# Fitting a nanobody to an acidic helix on a single-stranded DNA-binding protein

A glutamate projected from a helix of the target, a single-stranded DNA-binding protein from an Elusimicrobiota bacterium, into a cluster of lysine, tyrosine and leucine on the starting nanobody. All structures and binding effects here were computed rather than measured, and may be mistaken.

Target: MVVQSYDENKVVLSGRLVQDPVLKYTLSKTPVLRFTLAVNTFYKDKKETLYIPVVAYSELALEVSSLIKKGTRIRVEGRLVNRKIKFSNEEEHKLVEVVANKIEVFAK

Starting nanobody: QVQLVESGGGSVQAGGSLRLSCAASGSSGSIHYMGWYRQAPGKQRELVAAINIDGRTNYADFVKGRFTISRDNAKNTVYLQMNSLKPEDTAVYYCKALGEGDTITLSENAYWGQGTQVTVSS

In silico complex, binder last:
Amino acid sequence: MVVQSYDENKVVLSGRLVQDPVLKYTLSKTPVLRFTLAVNTFYKDKKETLYIPVVAYSELALEVSSLIKKGTRIRVEGRLVNRKIKFSNEEEHKLVEVVANKIEVFAK
Amino acid sequence: QVQLVESGGGSVQAGGSLRLSCAASGSSGSIHYMGWYRQAPGKQRELVAAINIDGRTNYADFVKGRFTISRDNAKNTVYLQMNSLKPEDTAVYYCKALGEGDTITLSENAYWGQGTQVTVSS
């Protein structure tokens, strides 16, 4: 007998933008803000950098789009999702990205 | 400290137009995000339209092209042109400003106006 449970998917990261964010709109005119964070940590006394794509939608996207740029330090709360990317040869790759539900900006 | 002054609300017949204004005073620099929200009795406050300092916008789905947001960065003032008004647009409209100058956390720099009443009669 199997007991059903709810899965959890929550991530909290802080880091700096690798490059200026890109603001685009969906066909339904929803703002979509995309950027990559560089997250620096230490493992066995060596620095490791995680590069993780982040996406924000609608109000959050617009609110932060003019406040963040390359090098801005932020804290992101969100969830991990898969994103499919096709190359010209129809080869598919799956990437993991964060869908943000909260962003805190700490630097100018 | 930033203070927001809304104006332009009032009563209008269905199909009519109103233009809301919200001026930010007391700012030492430009405001990055300004927008309009509304709240009808018994309902949650909801986004109507917002605009950032570079002129990019976000509209709620219910706007359906009837409203246009704009801003004057020199005056730190945001405008909402509301056309083809419907009775369901009746609400208190609030101005929001977020992000002043070079220093910001989103939670610490959000400012809200006191609200202006918009009433649309059938």

That glutamate was Glu63, and its helix also carried Glu59, Leu62 and Leu67. Beside it, target strands presented Leu23, Tyr25 and Pro31. Numbering runs sequentially along each chain, without an antibody scheme. Each variant was made from the working design, the best one up to that point.

## T105I

T105I was predicted to diminish binding sharply and was dropped. The nanobody's Thr105, in CDR3, had only grazed target Val105, yet with isoleucine the complex could not be modelled reliably. So faint a contact did not explain the loss.

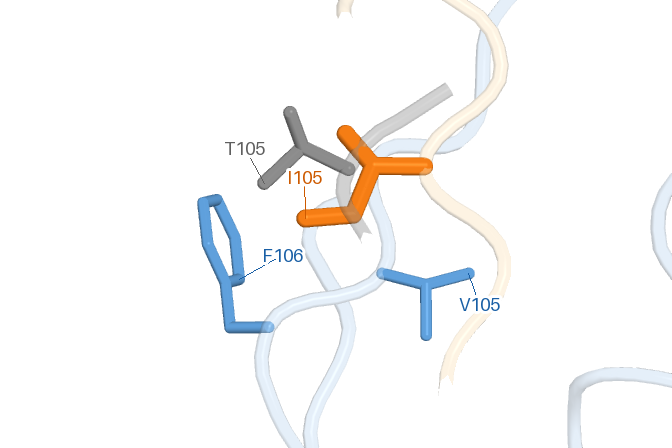
T105I overlaid on the earlier pose near target Val105 and Phe106, with the old side chain gray, the new one orange and target residues blue. Dashes in these pictures mark polar contacts in a single prediction; a bond that most other predictions lack is treated as absent in the text.

## H32A, N58Y and S107G

Together, H32A, N58Y and S107G greatly diminished predicted binding and were discarded. The nanobody's His32 had hydrogen-bonded to the backbone of target Ser66 and rested against Leu67. Its Asn58 had met target Pro31, while its Ser107 had no lasting contact. The variant's placement was uncertain, and no single mutation could be blamed.

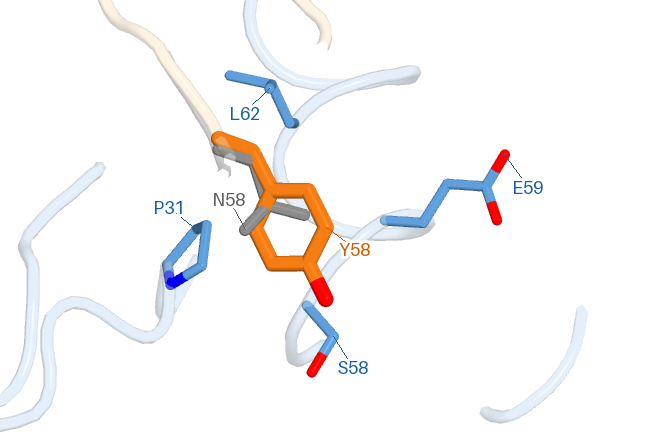
N58Y beside target Pro31, Ser58, Glu59 and Leu62.

## L98Q

L98Q was expected to diminish binding severely, so leucine stayed. This CDR3 residue had leaned on target Glu63, and glutamine left no dependable binding arrangement. Glutamate has a nonpolar stem beneath its charge, which leucine may have covered better than a polar amide could.

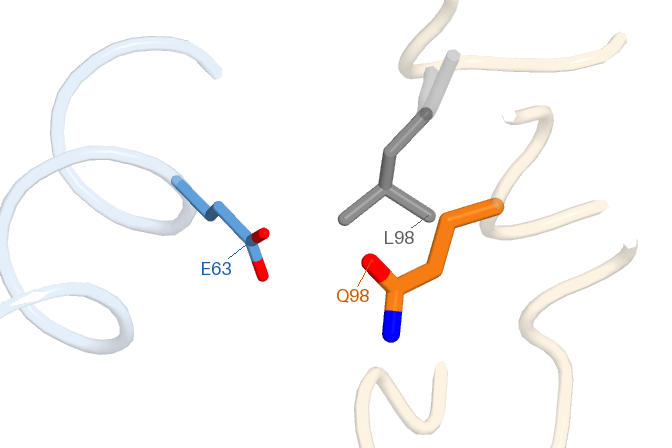
L98Q next to target Glu63.

## T57I, N58H and L98R

Combining T57I, N58H and L98R left predicted binding about level, and none was kept. The nanobody's Ile57 preserved a hydrogen bond to target Tyr25, made through its own backbone, and His58 added target Ser58 to the Pro31 contact. The new Arg98 still lay along target Glu63, now forming a salt bridge and reaching Leu67. Elsewhere, nanobody His32 settled against target Ser66, while nanobody Ile104 lost target Val105. The additions brought no net benefit.

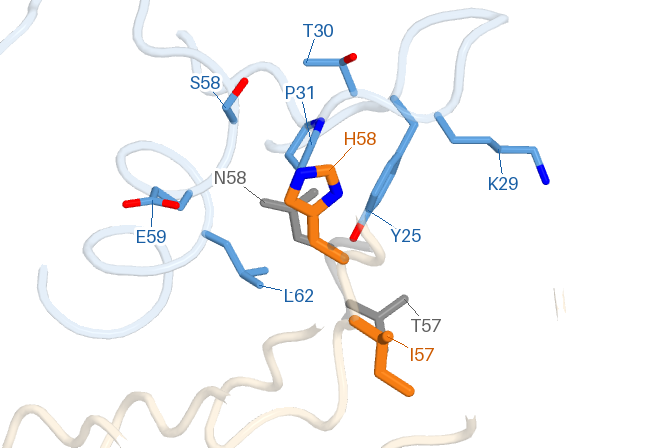
N58H and T57I with target Tyr25, Pro31, Ser58 and their neighbors.

## R56Y, N58Y and I104V

R56Y, N58Y and I104V were predicted to boost binding, and this variant became the working design. In CDR2, Tyr56 kept arginine's contact and backbone hydrogen bond with target Leu23 while spreading onto Lys24 and Tyr25. The new Tyr58 covered target Ser58 as well as Pro31. In CDR3, Val104 traded target Leu67 and Val105 for Phe106.

The nanobody's Tyr33 also gained contact and a hydrogen bond with target Glu59, and its His32 pressed against target Ser66. Broad aromatic rings plausibly suited the strand surface, though this variant could not separate the mutations' effects.

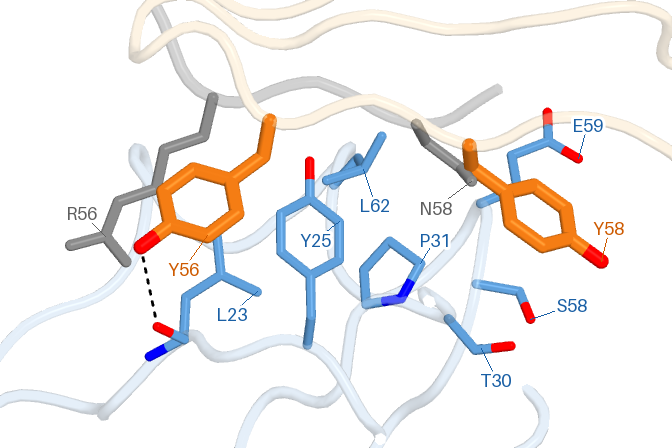
N58Y and R56Y among target residues including Leu23, Tyr25, Pro31 and Ser58.

## Y33W, V104E and L106W

With Y33W, V104E and L106W, predicted binding diminished steeply, and the working design stood. The nanobody's Tyr33 had spanned target Glu59, Leu62 and Glu63, while its Val104 and Leu106 had touched target Phe106 and Val64, respectively. No trustworthy complex emerged. Crowding by tryptophan or a charge beside phenylalanine could have been responsible.

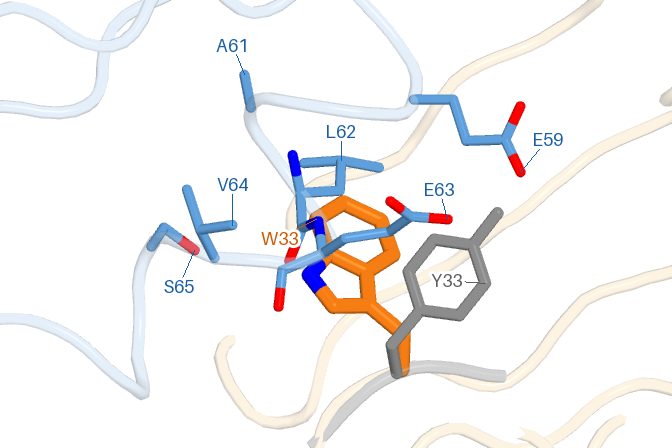
Y33W overlaid on the earlier pose, near target Glu59, Leu62 and Glu63.

## I53L, Y58S and L106W

The variant carrying I53L, Y58S and L106W was predicted to diminish binding and was set aside. Nanobody position 53 merely brushed target Ser66 either way. Serine at 58 kept target Pro31 but exchanged target Ser58 for Leu62, and tryptophan at 106 gave up target Val64 to skim Val105. The nanobody's Val104 gained target Leu67, while its Tyr56 lost target Lys24. Poorer nonpolar coverage at 58 or 106 was a possible cause.

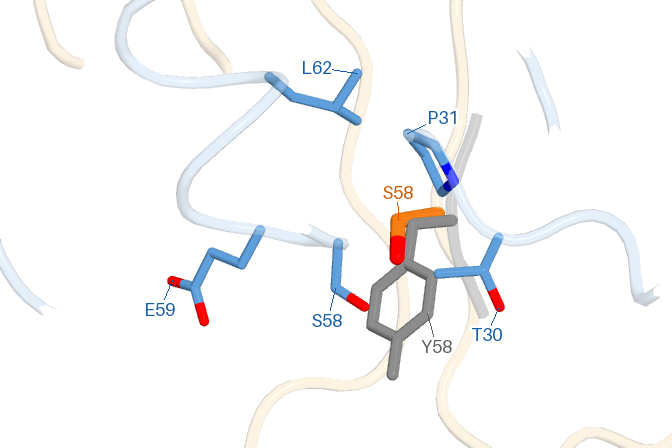
Y58S near target Pro31, Ser58 and Leu62.

## H32A

On its own, H32A made little difference to predicted binding and was not adopted. Alanine in CDR1 lost histidine's hydrogen bond and contact with target Ser66 but still touched Leu67. That bond therefore seemed dispensable in this design.

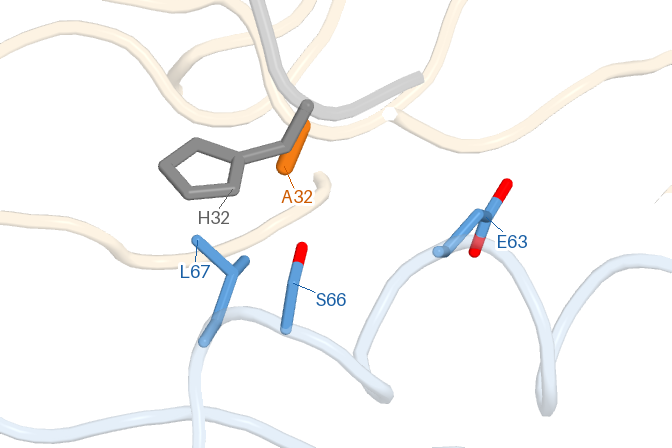
H32A facing target Glu63, Ser66 and Leu67.

## L98I

L98I was predicted to boost binding strongly and joined the working design. Both side chains sat against target Glu63, so the contacts alone did not explain the gain. Isoleucine branches closer to the backbone, which may have steadied CDR3 or fitted the glutamate's stem more snugly.

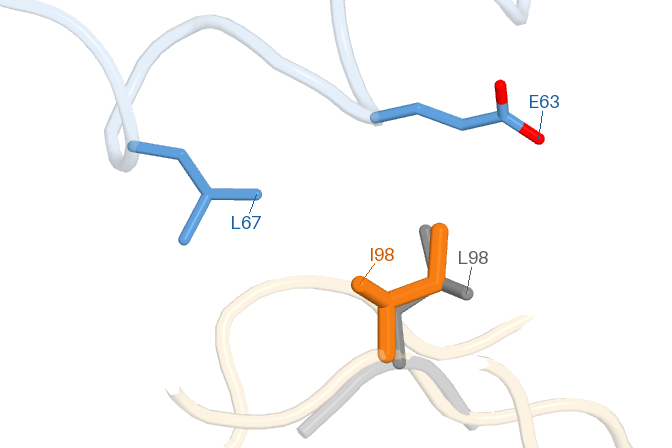
L98I alongside target Glu63 and Leu67.

## Y58N

Restoring the original asparagine with Y58N greatly diminished predicted binding, so tyrosine remained. The nanobody's Asn58 still met target Pro31 and Ser58 and even reached Leu62, although its Asn52 lost contact with that leucine. A small polar amide apparently could not replace the ring's surface, despite touching similar neighbors.

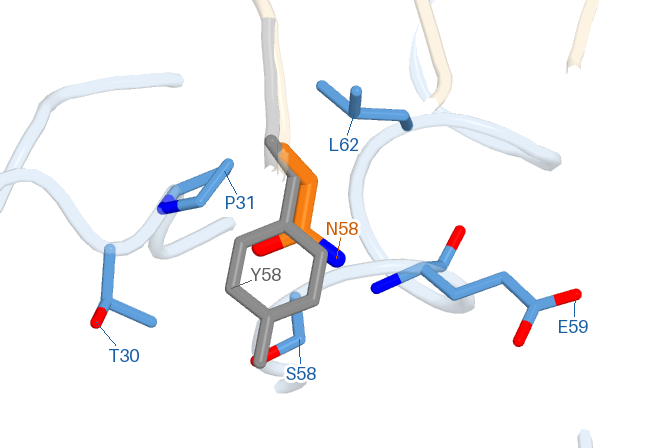
Y58N with target Pro31, Ser58 and Leu62.

## Y58L

Y58L was expected to leave binding essentially unchanged, and the working design kept tyrosine. Leucine held target Pro31 and Ser58 and added Glu59. Meanwhile, framework Leu47 lost that glutamate, and nanobody His32 gained a hydrogen bond to the backbone of target Ser66. Set against asparagine, this suggested that position 58 needed nonpolar bulk more than aromaticity.

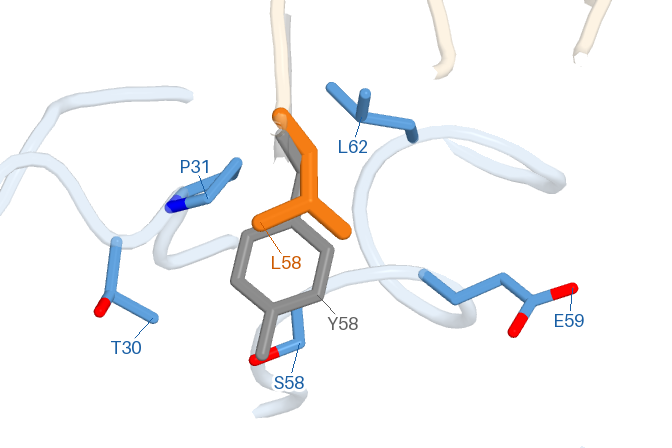
Y58L with target Pro31, Ser58 and Glu59.

## Y33L

Predicted binding diminished sharply with Y33L, which was rejected. Leucine still rested on target Leu62 and Glu63 but lost tyrosine's contact and hydrogen bond with Glu59. Framework Tyr37 also stopped lying against that glutamate. The nanobody's Val104 gained a backbone hydrogen bond with target Val105 and contact with Ala107, evidently without compensating. Tyrosine's reach and hydroxyl probably mattered here.

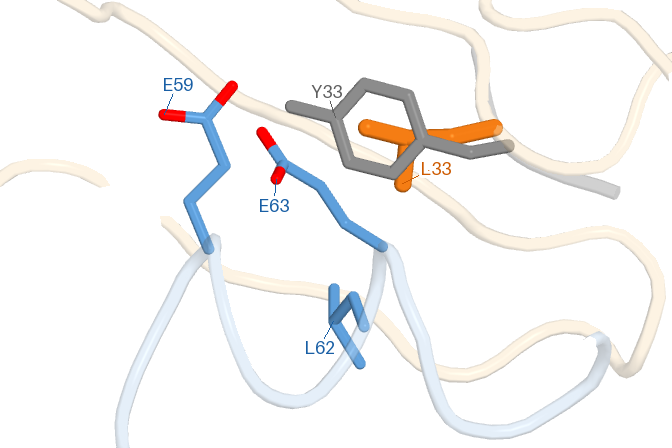
Y33L opposite target Glu59, Leu62 and Glu63.

## Y56I

Y56I was predicted to diminish binding and was not carried forward. Isoleucine retained target Leu23 and Tyr25 and added Leu62, but the hydrogen bond to the Leu23 backbone disappeared. Both arginine and tyrosine had supplied it, suggesting that this strand favored a side chain able to donate one.

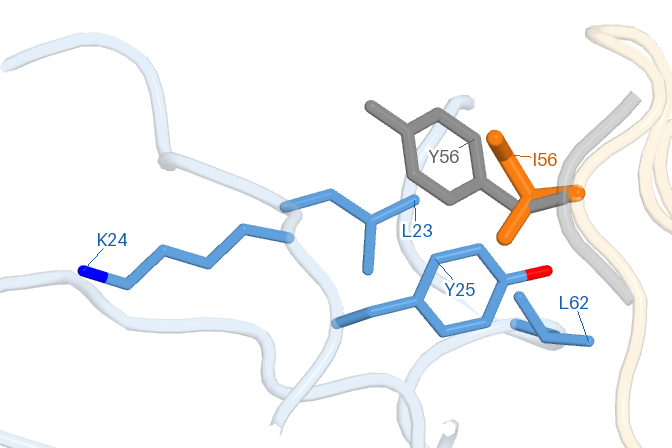
Y56I beside target Leu23, Lys24, Tyr25 and Leu62.

## T103F

T103F had no appreciable effect on predicted binding, so threonine stayed. In CDR3, Thr103 had only skimmed target Val105 and Ala107, and phenylalanine just brushed Ala107. The larger side chain seemed to find little to cover.

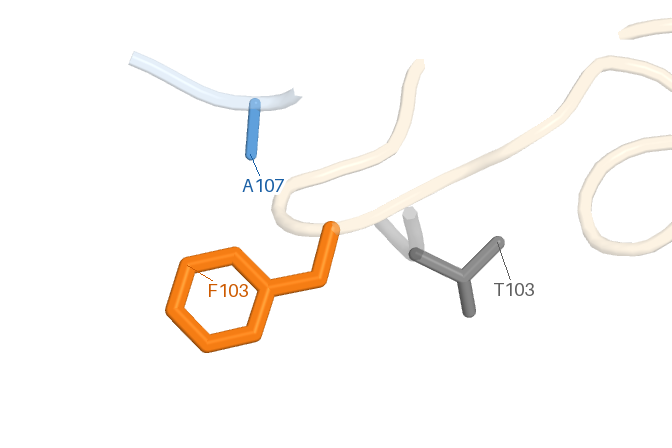
T103F near target Ala107.

## T103H

Predicted binding also held steady with T103H, which was not retained. Histidine lost threonine's faint contact with target Val105 and only grazed Ala107, consistent with a position on the fringe of the interface.

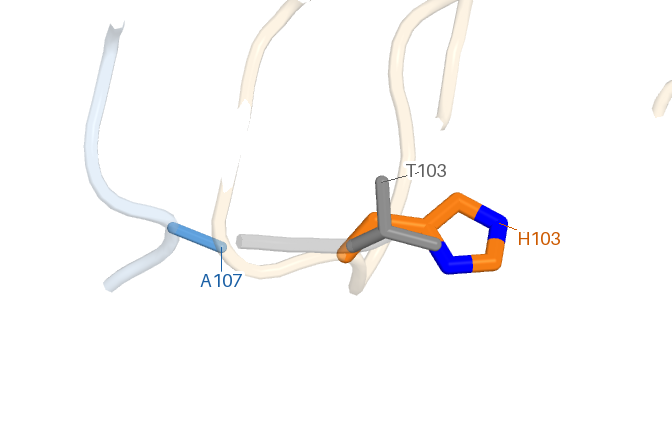
T103H near target Ala107.

## Y33S, Y56F and K96N

Y33S, Y56F and K96N together were predicted to diminish binding drastically and were discarded. They removed the nanobody groups that had hydrogen-bonded to target Glu59 and the Leu23 backbone, along with the charge paired with Glu63. Those losses plausibly explained why the variant could not be placed reliably, though their shares were unknown.

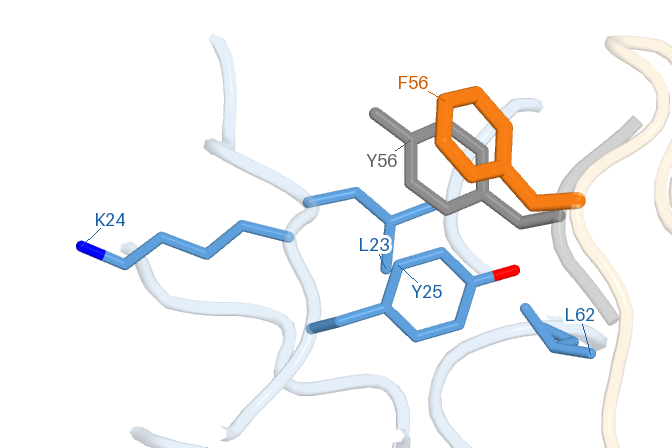
Y56F overlaid on the earlier pose, near target Leu23, Lys24, Tyr25 and Leu62.

## The design with R56Y, N58Y, L98I and I104V

The best design overall carried R56Y, N58Y, L98I and I104V. It was predicted to bind far better than the starting nanobody, and its interface was modelled with confidence.

Final nanobody: QVQLVESGGGSVQAGGSLRLSCAASGSSGSIHYMGWYRQAPGKQRELVAAINIDGYTYYADFVKGRFTISRDNAKNTVYLQMNSLKPEDTAVYYCKAIGEGDTVTLSENAYWGQGTQVTVSS

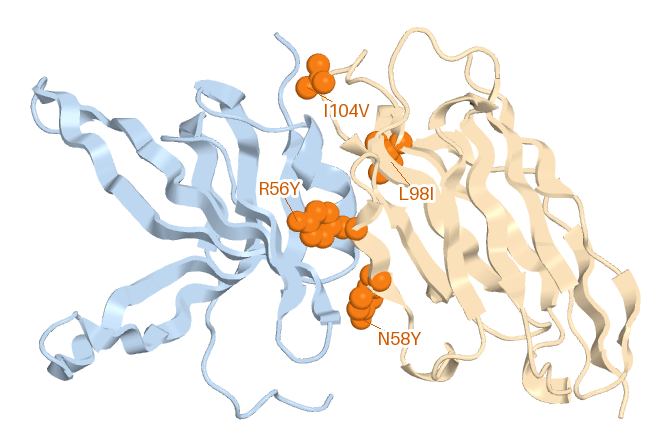
The final complex, with the target pale blue, the nanobody pale orange and the side chains changed from the start as orange spheres.

## What this target wanted from a binder

Along the acidic helix, the predictions favored polar partners combined with nonpolar cover. The nanobody's Tyr33 lay across the helix and, like its Tyr37, hydrogen-bonded to target Glu59. Target Glu63 paired with nanobody Lys96 and was covered by Ile98, a large improvement over leucine. Tyr37 and Lys96 were never mutated alone, so their importance was inferred from contacts.

Over the strands, the predictions favored tyrosine at nanobody position 56, donating a hydrogen bond to the target's Leu23 backbone, and tyrosine or leucine at 58 against target Pro31. Nanobody positions 32 and 103 tolerated the single mutations tried, and the contribution of Val104 was never isolated.

The predictions argued against asparagine at 58, glutamine at 98, isoleucine at 105, and aliphatic replacements for the hydrogen-bonding tyrosines at 33 and 56. Suitable side-chain shape and chemistry appeared to matter more than touching extra target residues.